The binder covers a surface of an AraC effector-binding domain-containing protein from Bacteroidota where strands rich in aromatic residues are flanked by helices bearing both hydrophobic and charged side chains.

Target sequence: MVIKSIPAIPVLFFTTRTTLKDIAKYVGTVAKQLYAVAAKQELLPTGPLQWVYWGADGKPDTVFTLEIALPIDGLPKEESLFLYKELPPFECAITLHHGAWEHLYETYDRVIGDIYANGKQLSGFCREKYIYMDFNHPANNLTEVQIGIK

The starting design is a three-helix minibinder of 64 residues: NKISKAAIFAIIFSLAIVLAFMASNDISVDFEKYKEEFRNNPRIDDETKEELIEFLDDLEKFFQ

Nothing here was measured: all structures and effects on binding are computed predictions. Each candidate carries mutations in the binder and is made from, and compared with, the best design so far, called the incumbent.

The first candidate, I11F in helix 1, is predicted to strengthen binding. Phenylalanine lies against the same target residues as isoleucine did, E102, L104 and Y105, and its broader ring probably covers them more fully. Elsewhere, binder S14 gains a hydrogen bond to target Y108 and binder F55 reaches target L20, while binder S4 loses a backbone hydrogen bond to target D109. This candidate becomes the incumbent.

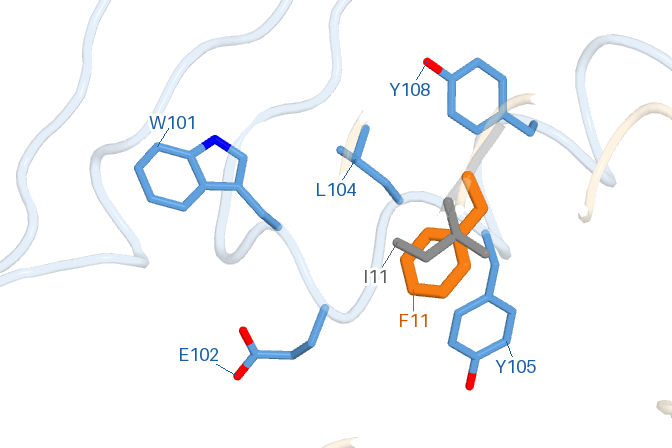
I11F, with the old side chain in gray, the new one in orange, and target W101, E102, L104, Y105 and Y108 in blue. Here and below, any dashes link polar atoms that lie close in one sampled model; some don't hold up in repeat predictions, and the text doesn't count them.

With I3L/A7T, predicted affinity is higher. Loop position 3 still meets target Y105 and D109, and position 7 in helix 1 still meets target Y108 and D109. These unchanged partners neither explain the gain nor show which mutation supplies it. Both are carried forward.

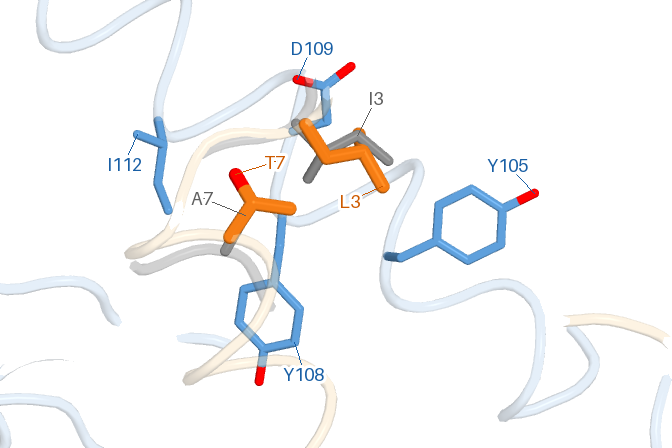
I3L/A7T beside target Y105, Y108, D109 and I112.

E37F, in helix 2, is predicted to be neutral. The glutamate only grazes target E102, whereas the ring rests on target Y105. Extra packing here apparently adds little, and the incumbent stays.

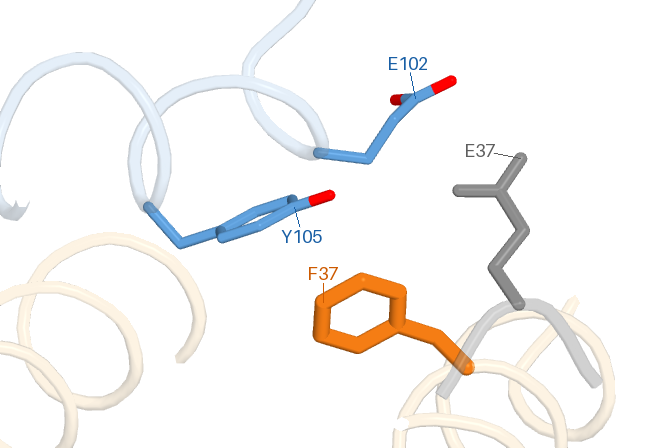
E37F with target E102 and Y105.

F11Y/E51L ranks about level with the incumbent and is not adopted. Tyrosine preserves the ring's packing and adds a hydrogen bond to the backbone of target E102, which may merely repay the cost of taking a hydroxyl out of water. In helix 3, position 51 hardly reaches target P60 with either side chain.

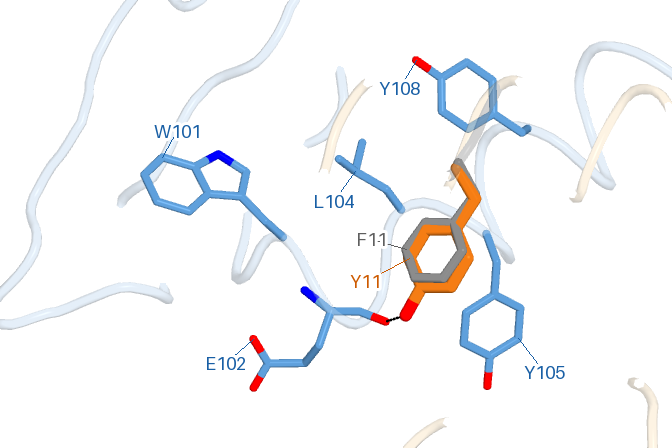
F11Y among target W101, E102, L104, Y105 and Y108.

A6M/L59F leaves predicted affinity essentially unchanged. In helix 1, methionine reaches target Y53 and L122, where alanine only skimmed I112 and L122. In helix 3, phenylalanine firms up a faint contact with target A24. Binder F21 meanwhile trades target F135 for W51. The added bulk brings no net benefit and is not kept.

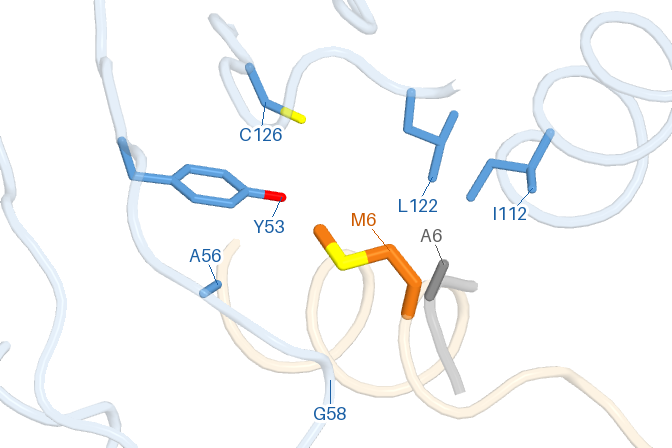
A6M near target Y53, I112, L122 and C126.

I12K/F62E is predicted to be beneficial. Lysine in helix 1 maintains the contact with target L20, presumably through its hydrocarbon stem. In helix 3, position 62 gives up packing against target A24 and K25 and places a negative charge near target D22, which hardly looks helpful. The gain may arise indirectly, since binder A16 now meets target I23, binder F21 meets target W51, and binder F9 shifts from target G58 to T62. However, salt bridges from binder K33 and R43 to target E102 and D109 disappear, so the contacts give no clear explanation. Both mutations join the incumbent.

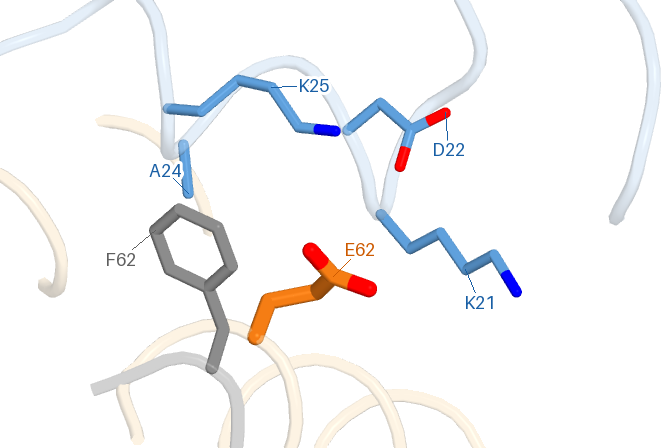
F62E beside target K21, D22, A24 and K25.

F55E/E62R, both in helix 3, ranks far worse and is discarded. Binder F55 had covered target L20 and K21, whereas glutamate merely brushes target P60. Arginine removes the like-charge pairing with target D22 but makes only glancing contacts. Loss of the ring's hydrophobic packing is a plausible cause, although the two mutations are not separated.

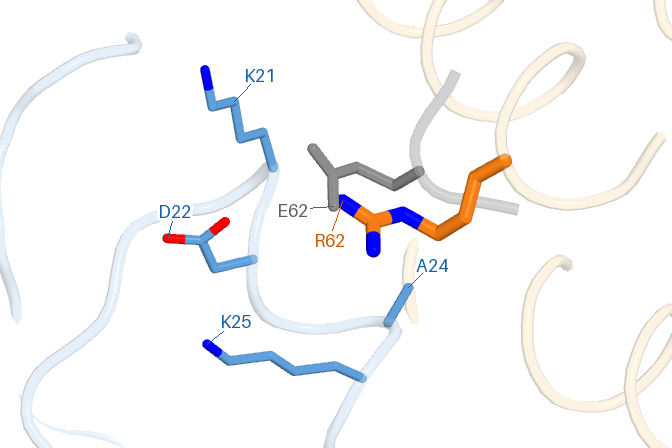
E62R with target K21, D22, A24 and K25.

F11K/I17T is predicted to weaken binding greatly. The complex cannot be modelled reliably, so the new contacts are unknown. In the incumbent, which stays, binder F11 covers target E102, L104 and Y105, and binder I17 sits against target V27, W51 and Y130. A charge and a smaller polar group probably deprive helix 1 of much of its hydrophobic face.

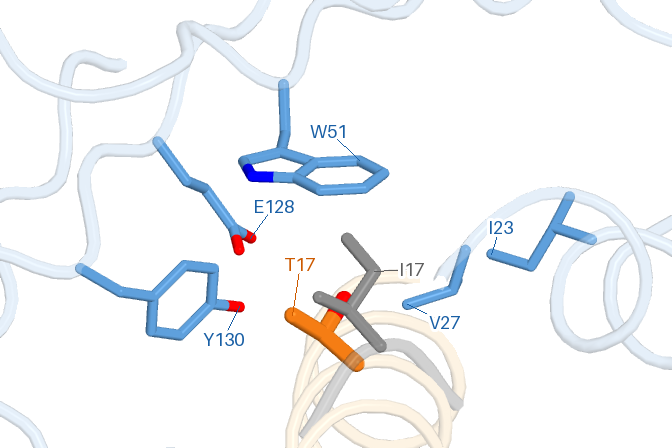
I17T, with the candidate superimposed on the incumbent's pose, near target I23, V27, W51, E128 and Y130.

For F9Y/E37V, predicted affinity is lower. Binder F9 in helix 1 nestles among target L20, Y53, A56, T62 and F64, but tyrosine contacts target D57 and G58 instead, suggesting that the pocket does not accommodate its hydroxyl. Valine touches target E102 and Y105 and removes a like-charge pairing. Since position 37 tolerated phenylalanine, suspicion falls mainly on F9Y, without proof. Neither mutation is kept.

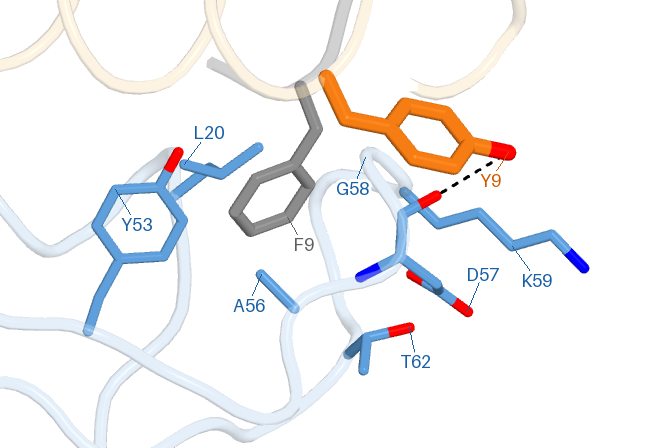
F9Y among target L20, Y53, A56, D57, G58 and T62.

F13K, in the middle of helix 1, is predicted to be deleterious. The ring occupies a pocket formed by target L20, I23, W51, Y53, F64, L66 and E128. Lysine retains packing only with I23 and Y53 and forms a salt bridge to E128. That ion pair seemingly cannot repay the lost packing and the cost of burying a charge, so F13 stays.

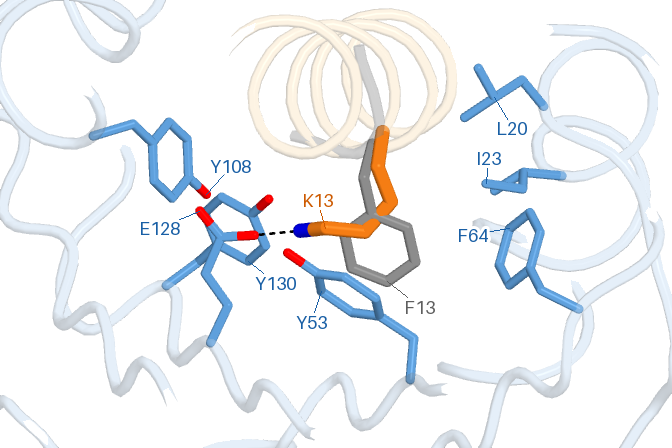
F13K with target L20, I23, Y53, F64 and E128.

A6F/V18G, both in helix 1, ranks about the same as the incumbent. Phenylalanine extends onto target I112, L122 and C126, while glycine largely gives up valine's contacts with target W101 and Y130. A gain may cancel a loss, or both may matter little. The pair is set aside.

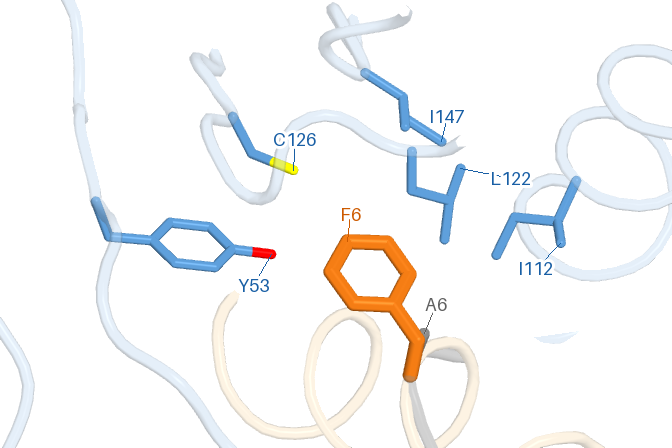
A6F near target Y53, I112, L122, C126 and I147.

With F11L/F13H, predicted affinity is much lower, and the incumbent stands. Leucine keeps target Y105 but loses E102 and L104. Histidine stays against target L20, I23, Y53 and F64 and hydrogen-bonds to E128, yet no longer reaches W51 or L66. As with lysine, a polar link to E128 appears a poor substitute for filling the pocket, though the smaller residue at position 11 may share the blame.

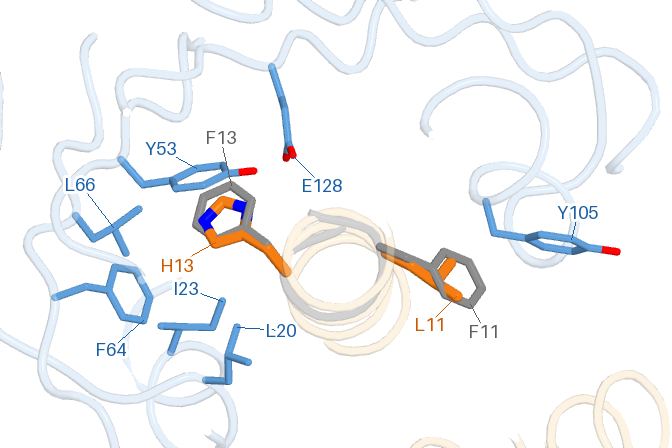
F11L/F13H among target L20, I23, Y53, F64, L66, Y105 and E128.

A6F/E37F is predicted to have little effect on binding and is not retained. Binder F6 leans on target L122, and binder F37 replaces a like-charge approach to target E102 with packing against E102, H103 and Y105. Given that E37F alone was neutral earlier, A6F probably contributes little, which in turn suggests that V18G cost little.

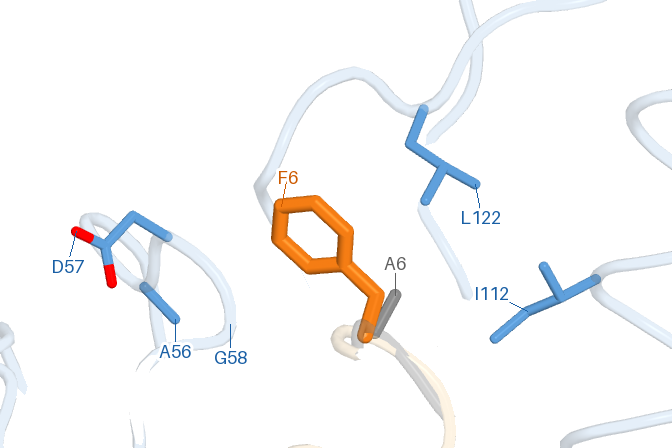
A6F with target A56, D57, G58, I112 and L122.

The loop mutations I27D/I44M are together predicted to be neutral. Aspartate lets go of target F135, while methionine takes over isoleucine's contact with target Y105. The packing at position 27 thus seems dispensable, perhaps because binder M22 and N25 also cover F135. The incumbent is unchanged.

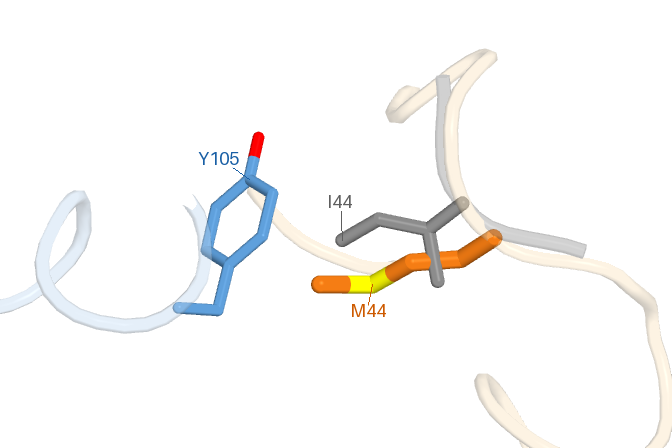
I44M beside target Y105.

F38A/F63W ranks worse and is dropped. In helix 2, binder F38 scarcely meets target E102, and alanine has no persistent target contact. In helix 3, tryptophan lies on target A24 as phenylalanine did. These contacts leave the result unexplained. F38 may support the binder's own fold, an inference consistent with nearby binder I44 losing target Y105, but the bulkier tryptophan could also be responsible.

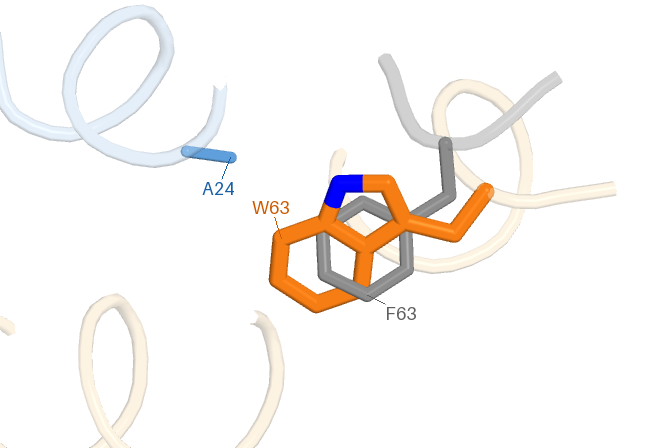
F63W next to target A24.

F11L/F13V is predicted to be strongly deleterious and is rejected. Leucine again holds only target Y105, and valine touches only target Y53 in the pocket that phenylalanine filled. Both replacements are hydrophobic, so size and shape appear to matter as well, although the loss cannot be divided between them.

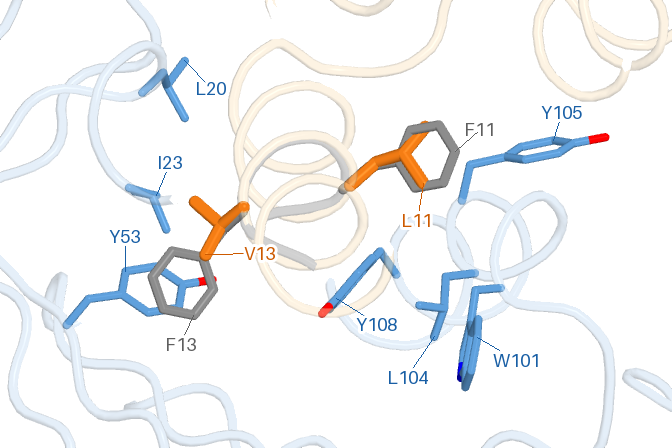
F11L/F13V among target L20, I23, Y53, L104 and Y105.

For R43K/E62I, predicted affinity is about the same, so the incumbent remains. Lysine in the loop preserves arginine's salt bridge to target E106. Isoleucine removes the negative charge near target D22 and rests against target K21 and K25. This suggests that glutamate is not specifically required at position 62.

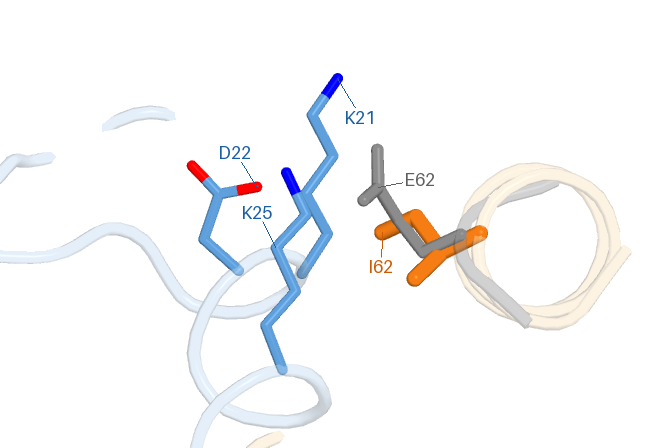
E62I with target K21, D22 and K25.

The best design overall carries I3L/A7T/I11F/I12K/F62E. It ranks far better than the starting design, and its interface is predicted with confidence.

Final sequence: NKLSKATIFAFKFSLAIVLAFMASNDISVDFEKYKEEFRNNPRIDDETKEELIEFLDDLEKEFQ

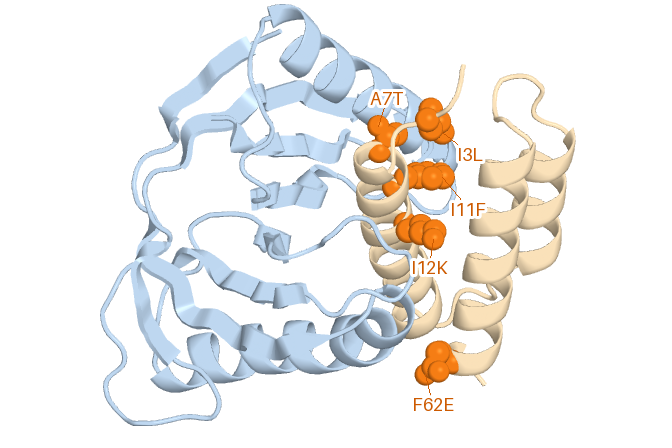
The whole final complex, with the target in pale blue, the binder in pale orange, and side chains that differ from the start as orange spheres.

Against this target, the predictions favor a helix that presents large hydrophobic side chains to the aromatic strands and their flanking helices. The clearest evidence is for phenylalanine at binder position 13, filling the pocket around target W51, Y53 and F64, and at position 11, against target L104 and Y105, where tyrosine also seems tolerated. Paired mutations suggest, less firmly, keeping binder F9, I17 and F55 for their hydrophobic packing and leaving F38 and F63 alone. L3/T7 and K12/E62 are favored as pairs, with their individual contributions unresolved.

The predictions disfavor shrinking the central side chains or making them polar, even when a salt bridge or hydrogen bond to target E128 results. Extra bulk at binder positions 6, 37 and 59 adds contacts without raising predicted affinity, so a close hydrophobic fit at the center of the interface takes priority over more packing around it.